# Varying a minibinder against a HicB-like antitoxin

The starting design is a 91-residue minibinder modelled against a HicB-like antitoxin domain-containing protein from a toxin-antitoxin system. The target sequence may represent just one domain.

Target: MRKVIQFSIYKGDLYYVAEGINIPVVTQGKTLDELINNLKEALQLFLEDEDLSKYDIQTNPAIIANIELNNLIYA

Starting design: SLSVFDIFVKGKLTEKQIEALEEFVEQFEDEDAEEYITDEELKRIPEGHAILAILPEGVAFIIPLPKTMTAEDVRKEMVARAKYLIEKAKQ

A model of the two together, with the target as the first chain:
């Protein structure tokens, strides 16, 4: 079983977007801080109704994401 | 203003934030790298990207991804970075 939930983070025209790689969760935010908060909230709601073992993920997984470094400089 | 990403460089960590980092180290130290990220997954990450680890209590940190990094290297670097933040908080 995997020990992580994976996201890919990118900046669209107006919003940062986080797309789940191994779970069907997508969220967005106007800033990276807003995105991370919305991601945690969306994930919390997802976990209330879903069994992570369906996605080959252990309980209490870590969260990792890939993001372009330039987005971190001006966040 | 202070953001989640500023924790790496600016803030004094709270006890709960230190606990979150310690729990991350405990969970990830000496574990199989394939259970975190695979070499194939790493190869798909675009150049110029980093891995962002997102922990409880508003803690987050980044690991730059040089092209030569293996999955085992990433796991070790994530753990080393978390340990560094814990040690810095004690200073």
């Amino acid at each position: 079983m995997r020990k992580v939930i994976q996201f890919s983070i990118y900046k669209g025209d107006l919003y940062y977007v986080a797309e789940g790689i191994n779970i069907p969760v997508v969220t967005q935010g106007k800033t990276l801080d807003e995105l991370i908060n919305n991601l945690k909230e969306a994930l919390q709601l997802f976990l209330e109704d879903e069994d992570l073992s369906k996605y080959d993920i252990q309980t209490n997984p870590a969260i990792i994401a890939n993001i372009e470094l330039n987005n971190l400089i001006y966040a | 203003s202070l953001s989640v990403f500023d924790i790496f460089v600016k803030g004094k960590l709270t006890e709960k934030q230190i606990e979150a980092l310690e729990e991350f180290v405990e969970q990830f130290e000496d574990e199989d790298a394939e259970e975190y990220i695979t070499d194939e997954e790493l190869k798909r990450i675009p150049e110029g990207h980093a891995i962002l680890a997102i922990l409880p209590e508003g803690v987050a940190f980044i690991i730059p991804l040089p092209k030569t990094m293996t999955a085992e290297d990433v796991r070790k670097e994530m753990v080393a970075r978390a340990k560094y933040l814990i040690e810095k908080a004690k200073q």

The binder lays its first strand alongside a target strand: binder G48, A50, L52 and I54 form backbone hydrogen bonds with target L69, I67, A65 and I63, respectively. Near the target's N-terminus, binder E31 and E35 form salt bridges with target K3, binder E41 pairs with target R2, and binder Y36 rests against target K3 and V4.

All structures and outcomes here are computed, so every shift in binding is a prediction rather than a measurement. Each trial alters the best design so far, called the reference, and is compared with it.

## Trial 1: E35W+L52W

E35W+L52W greatly reduces predicted binding. On the binder strand, W52 keeps the backbone bond to target A65 and adds packing against target I9, I36 and I67. In the loop, however, binder W35 gives up the glutamate's salt bridge and backbone bond to target K3. Extra packing does not guarantee a better design, and the start remains the reference.

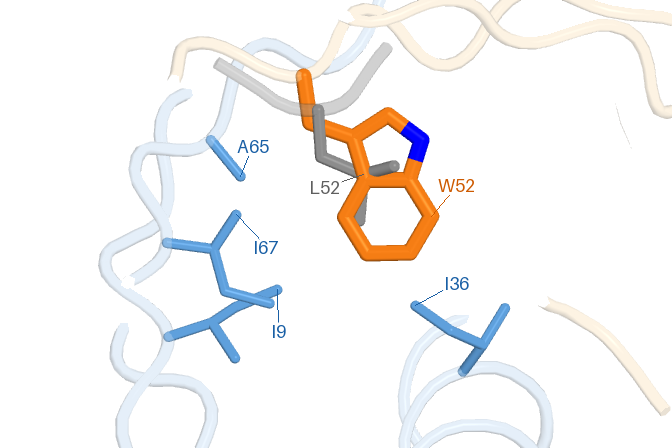
L52W beside target I9, I36, A65 and I67, with the old side chain gray, the new one orange and target residues blue. Dashes in these pictures mark polar contacts in a single prediction; the discussion ignores those that don't recur across predictions.

## Trial 2: Y36M+G48I

With Y36M+G48I, the modelled interaction gets weaker. Binder M36 lies against target I64 instead of K3 and V4. Binder I48 touches target L69 but lacks the backbone bond that glycine makes there. Glycine may allow a loop shape that isoleucine resists, though the pair does not isolate that effect. Neither change is kept.

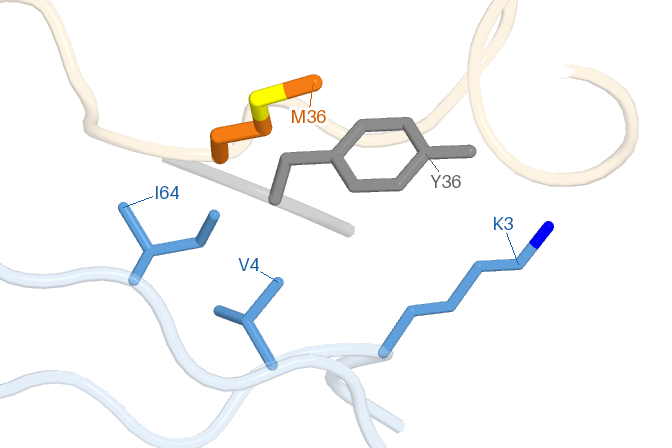
Y36M with target K3, V4 and I64.

## Trial 3: E41R+L52N

Predicted binding falls sharply with E41R+L52N. Reversing the charge in the binder's second helix removes the salt bridge to target R2, and the arginine bonds to target Q6, F7 and N66 instead. Binder N52 preserves its strand pairing but brings a polar group into hydrophobic surroundings. The binder also shifts on the target, and the pair is dropped.

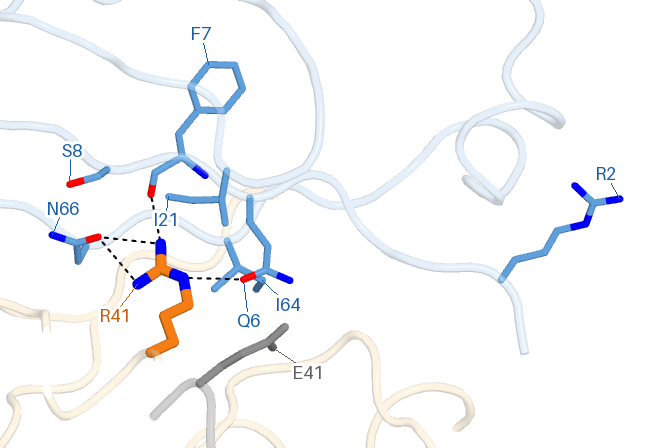
E41R among target residues including R2, Q6, F7 and N66.

## Trial 4: E35Y+E41N

E35Y+E41N weakens the modelled interaction and is set aside. Both changes remove a negative charge, ending the salt bridges from binder E35 to target K3 and from binder E41 to target R2. The neutral replacements only graze the target, which suggests that the acids suit this basic patch better.

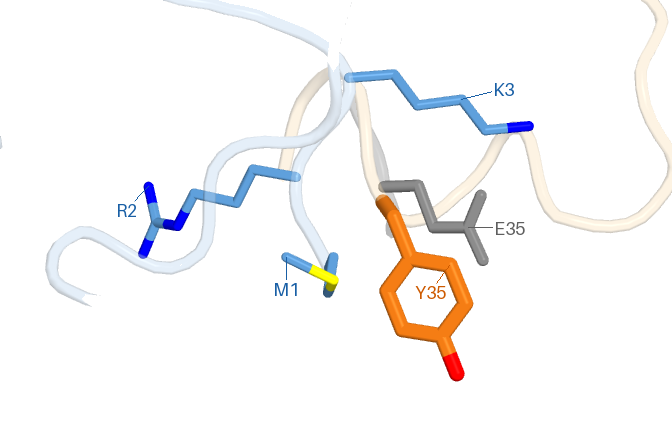
E35Y beside target M1, R2 and K3.

## Trial 5: G48L+I54V

Predicted binding is much reduced by G48L+I54V. In the reference, which stays in place, binder G48 and I54 hold opposite ends of the strand pairing, with I54 also nestled against target I36 and I63. The variant cannot be placed reliably on the target, so its contacts offer no explanation.

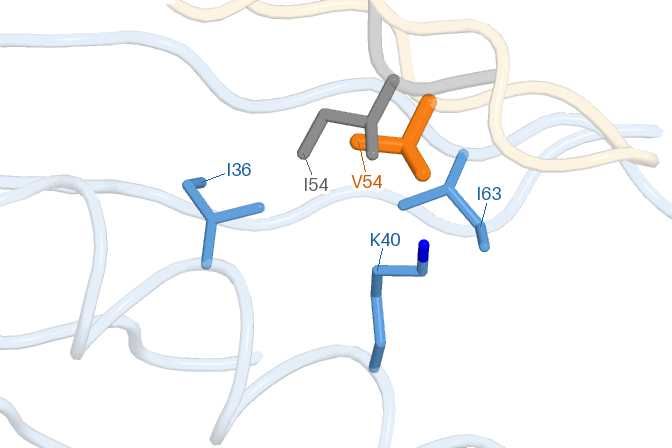
I54V with target I36, K40 and I63.

## Trial 6: Y36F

Y36F improves predicted binding and becomes the reference. This binder loop residue keeps its backbone bond to target R2 and its contact with target V4, while the ring trades target K3 for I64. Only a hydroxyl group is removed, so a plausible reading is that a fully nonpolar ring fits better between the target's valine and isoleucine.

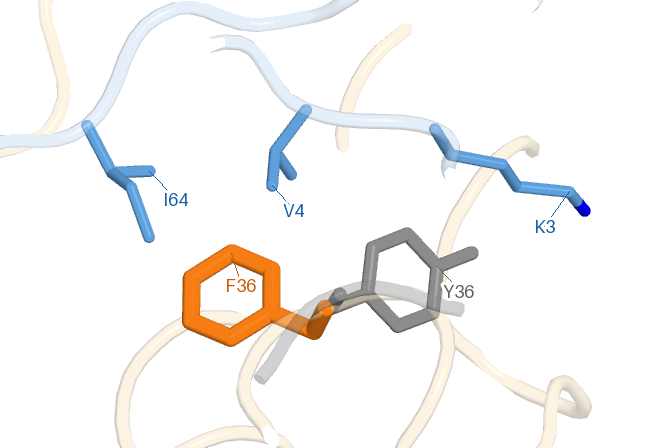
Y36F with target K3, V4 and I64.

## Trial 7: Q27I

Q27I leaves predicted binding essentially unchanged. Binder Q27, in the first helix, only brushes target K3, Q58, N60 and A62, and isoleucine makes just a glancing contact with K3. There seems little to gain or lose at this edge of the interface, and Q27 stays.

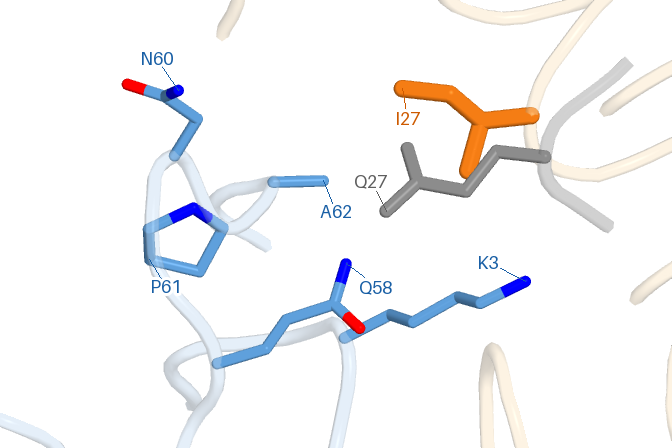
Q27I near target K3, Q58, N60 and A62.

## Trial 8: I37Y+I51L

The modelled interaction gets stronger with I37Y+I51L. Binder I37 hardly reaches the target, whereas the larger tyrosine extends from the loop to lie against target Q6 and I64. Binder F36 and E41 also gain hydrogen bonds to target Q6, although binder E31 loses its salt bridge. On the strand, binder L51 touches target N66 as isoleucine does. The contacts point toward the tyrosine, but its share is not isolated. Both changes are carried forward.

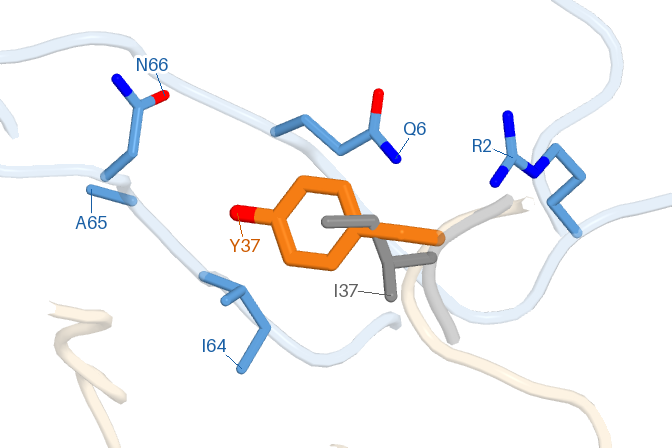
I37Y beside target R2, Q6, I64, A65 and N66.

## Trial 9: F24M+Y37Q

F24M+Y37Q makes the modelled interaction far weaker and is discarded. The binder loses the aromatic rings of F24, which skims target A62 and I64 from the first helix, and Y37, which sits against target Q6 and I64. Losing cover over I64 could matter, but there is no trustworthy model of this complex to confirm it.

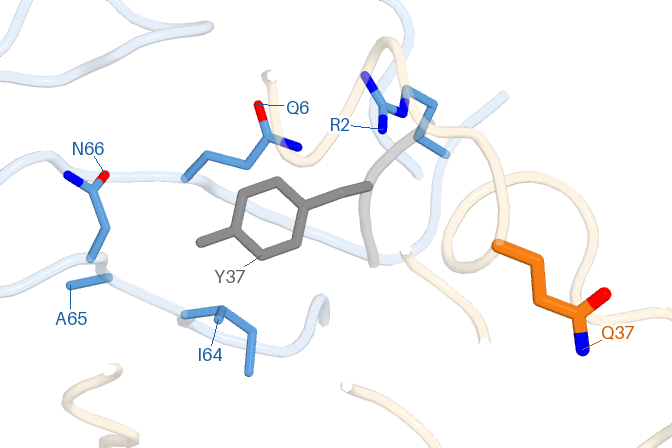
Y37Q near target R2, Q6 and I64, with the variant laid onto the earlier design's pose.

## Trial 10: E41D+L52Q

With E41D+L52Q, predicted binding is greatly reduced, so the reference stands. Binder D41 retains the salt bridge to target R2 and the hydrogen bond to target Q6, and binder Q52 still pairs with target A65. These contacts do not explain the loss. A polar amide near target I9, I36 and I67 may be costly, as may the shorter reach of aspartate.

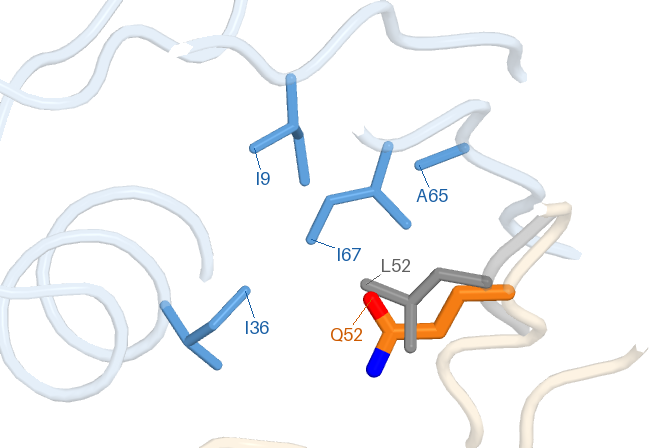
L52Q with target I9, I36, A65 and I67.

## Trial 11: F5Y+I62A

F5Y+I62A strengthens the modelled interaction, and both changes enter the reference. Binder Y5, in a loop, lightly touches target L69, where phenylalanine has no consistent contact. Position 62, on the binder's second strand, only skims target L72 before and after. Any benefit may be indirect: binder E34 gains a salt bridge to target R2, binder F28 meets target V4, and binder L51 moves from target N66 to I64.

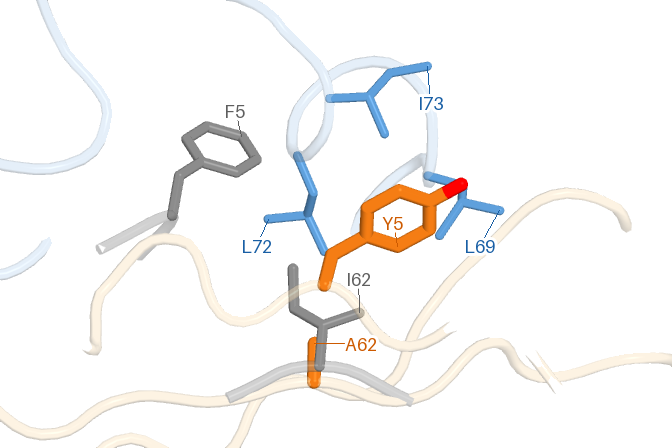
F5Y and I62A near target L69, L72 and I73, with the old binder laid onto the new pose.

## Trial 12: F36Y+H49W

Predicted binding is reduced by F36Y+H49W. With its hydroxyl restored, binder residue 36 leaves target V4 and I64 for K3 and A62. On the strand, binder W49 lies along target N66, I67 and E68 but lacks histidine's hydrogen bond to N66. The result agrees with the preference for phenylalanine in trial 6, though the tryptophan may contribute. Neither change is retained.

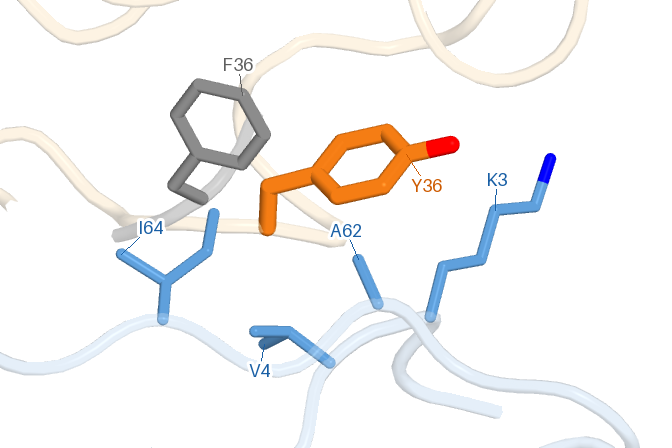
F36Y with target K3, V4, A62 and I64.

## Trial 13: I7A+L52V

After I7A+L52V, predicted binding is about the same. Shortening binder loop residue I7 removes its contact with target L72, while binder V52 picks up that residue and keeps the backbone bond to target A65. A smaller hydrophobic side chain appears tolerable at binder position 52, although the two changes could offset each other. The reference keeps I7 and L52.

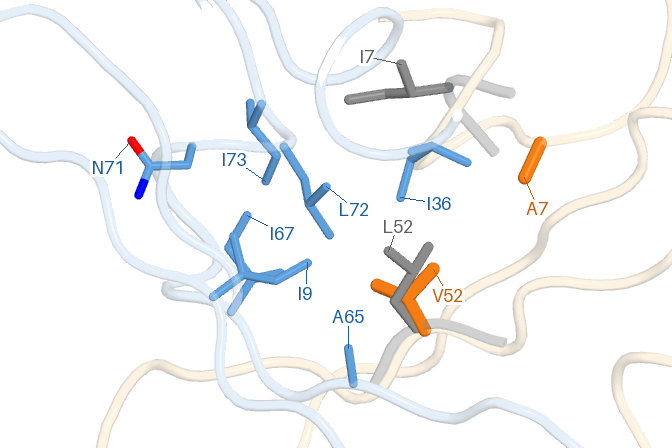
L52V and I7A among target residues including I9, I36, A65, I67 and L72.

## Trial 14: F36Y+L52Y

The modelled interaction becomes much weaker with F36Y+L52Y, and the pair is rejected. Binder Y36 again loses target I64. Binder Y52 reaches target I67, but the binder settles in a different position, with its I7 and F8 parting from target L72 and L32. A bulky ring on the strand may be hard to accommodate without disturbing neighbouring contacts.

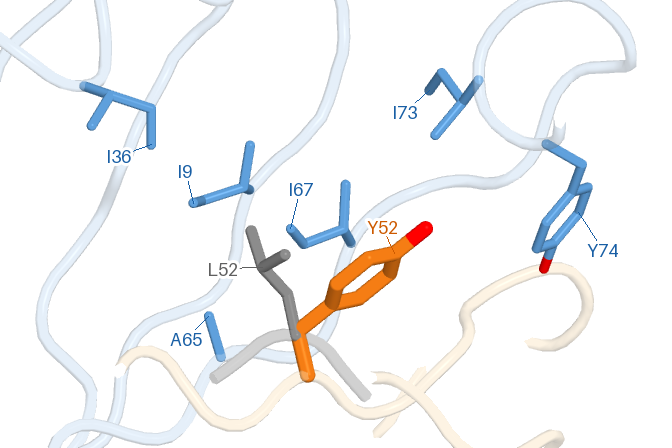
L52Y with target I9, I36, A65, I67, I73 and Y74.

## Trial 15: E35R+L51W

E35R+L51W sharply reduces predicted binding. Binder E35 has little contact in this reference, while arginine forms hydrogen bonds with target M1, K3 and Q58 but puts a positive charge close to K3. Binder W51 spreads across target I64, A65 and N66, and binder E34 loses its salt bridge to target R2. Repulsion or crowding may outweigh the added contacts, and neither change is adopted.

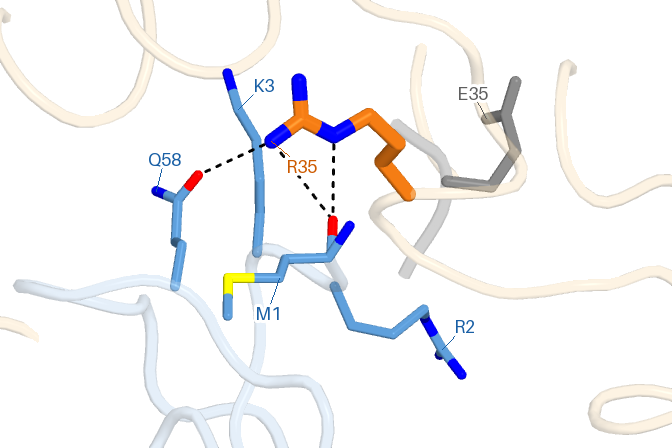
E35R near target M1, R2, K3 and Q58, with the old binder laid onto the new pose.

## Trial 16: E34D

Predicted binding is effectively unchanged by E34D. In the binder loop, E34 lies against target R2 and K3, forming a salt bridge with the former and a hydrogen bond with the latter's backbone. The shorter aspartate scarcely reaches R2, so those contacts seem dispensable, at least while the negative charge remains nearby. The reference retains E34.

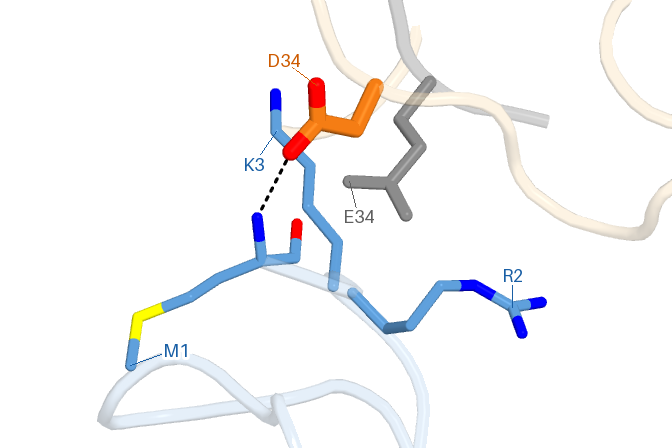
E34D beside target M1, R2 and K3.

## Trial 17: Q27E

Q27E leaves the modelled interaction about as strong as before and is not carried forward. The binder's glutamate forms a salt bridge with target K3, which glutamine only brushes. A surface charge pair may gain little over interacting with water. As with Q27I, this position appears tolerant.

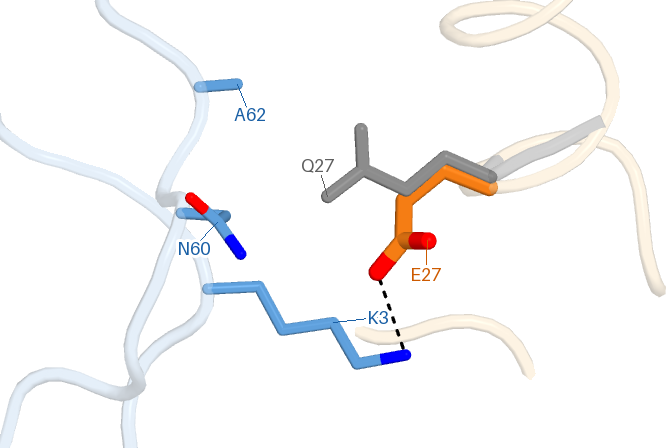
Q27E with target K3, N60 and A62.

## Trial 18: L52E

L52E reduces predicted binding, so leucine stays. The backbone bond to target A65 survives, but binder I7 loses target L72 and binder F8 loses target L32 and I36. Because this change comes alone, the cost traces to binder position 52. A likely reason is that a charged group suits the surrounding hydrophobic surface poorly.

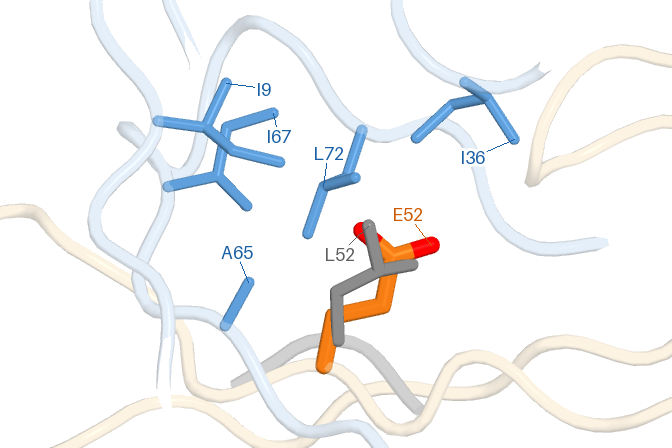
L52E with target I9, I36, A65, I67 and L72.

## The best design and what this target favors

The best design is the reference set in trial 11, carrying F5Y+Y36F+I37Y+I51L+I62A. Its predicted binding is greatly improved over the start, and its interface is modelled with confidence.

Final design: SLSVYDIFVKGKLTEKQIEALEEFVEQFEDEDAEEFYTDEELKRIPEGHALLAILPEGVAFAIPLPKTMTAEDVRKEMVARAKYLIEKAKQ

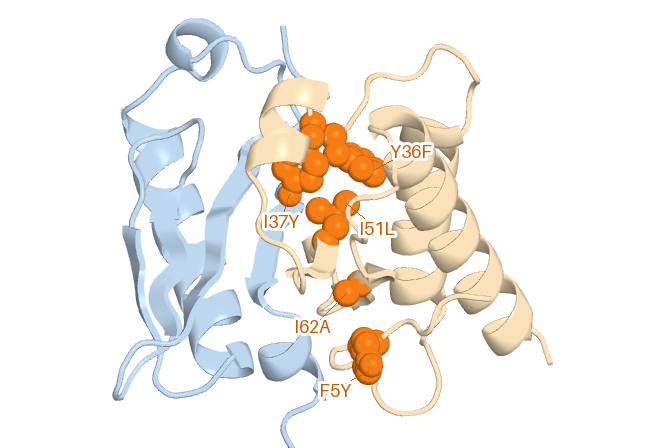
The whole final complex, with the target pale blue, the binder pale orange and side chains that differ from the start as orange spheres.

The predictions favor a binder whose residues 48 to 54 pair with the target backbone from I63 to L69. Binder G48, H49 and I54 are worth preserving, although each is replaced only alongside another change. At binder position 52, they favor a modest aliphatic side chain, leucine or perhaps valine. Glutamate alone lowers predicted binding, as does every pair that puts an amide or an aromatic ring there.

In the binder loop, the clearest preference is for phenylalanine over tyrosine at position 36, against target V4 and I64. Binder Y37, covering target Q6 and I64, is favored together with L51. Binder Y5 and A62 are likewise supported only as a pair, and have little direct contact.

Near target R2 and K3, the predictions favor keeping acidic binder residues, notably E41 and E35, again on evidence from paired changes. Individual salt bridges from binder positions 27 and 34 make little difference. The features to avoid are positive charge beside that basic patch, polar groups at binder position 52, and large aromatic side chains along the pairing strand, even when they add contacts.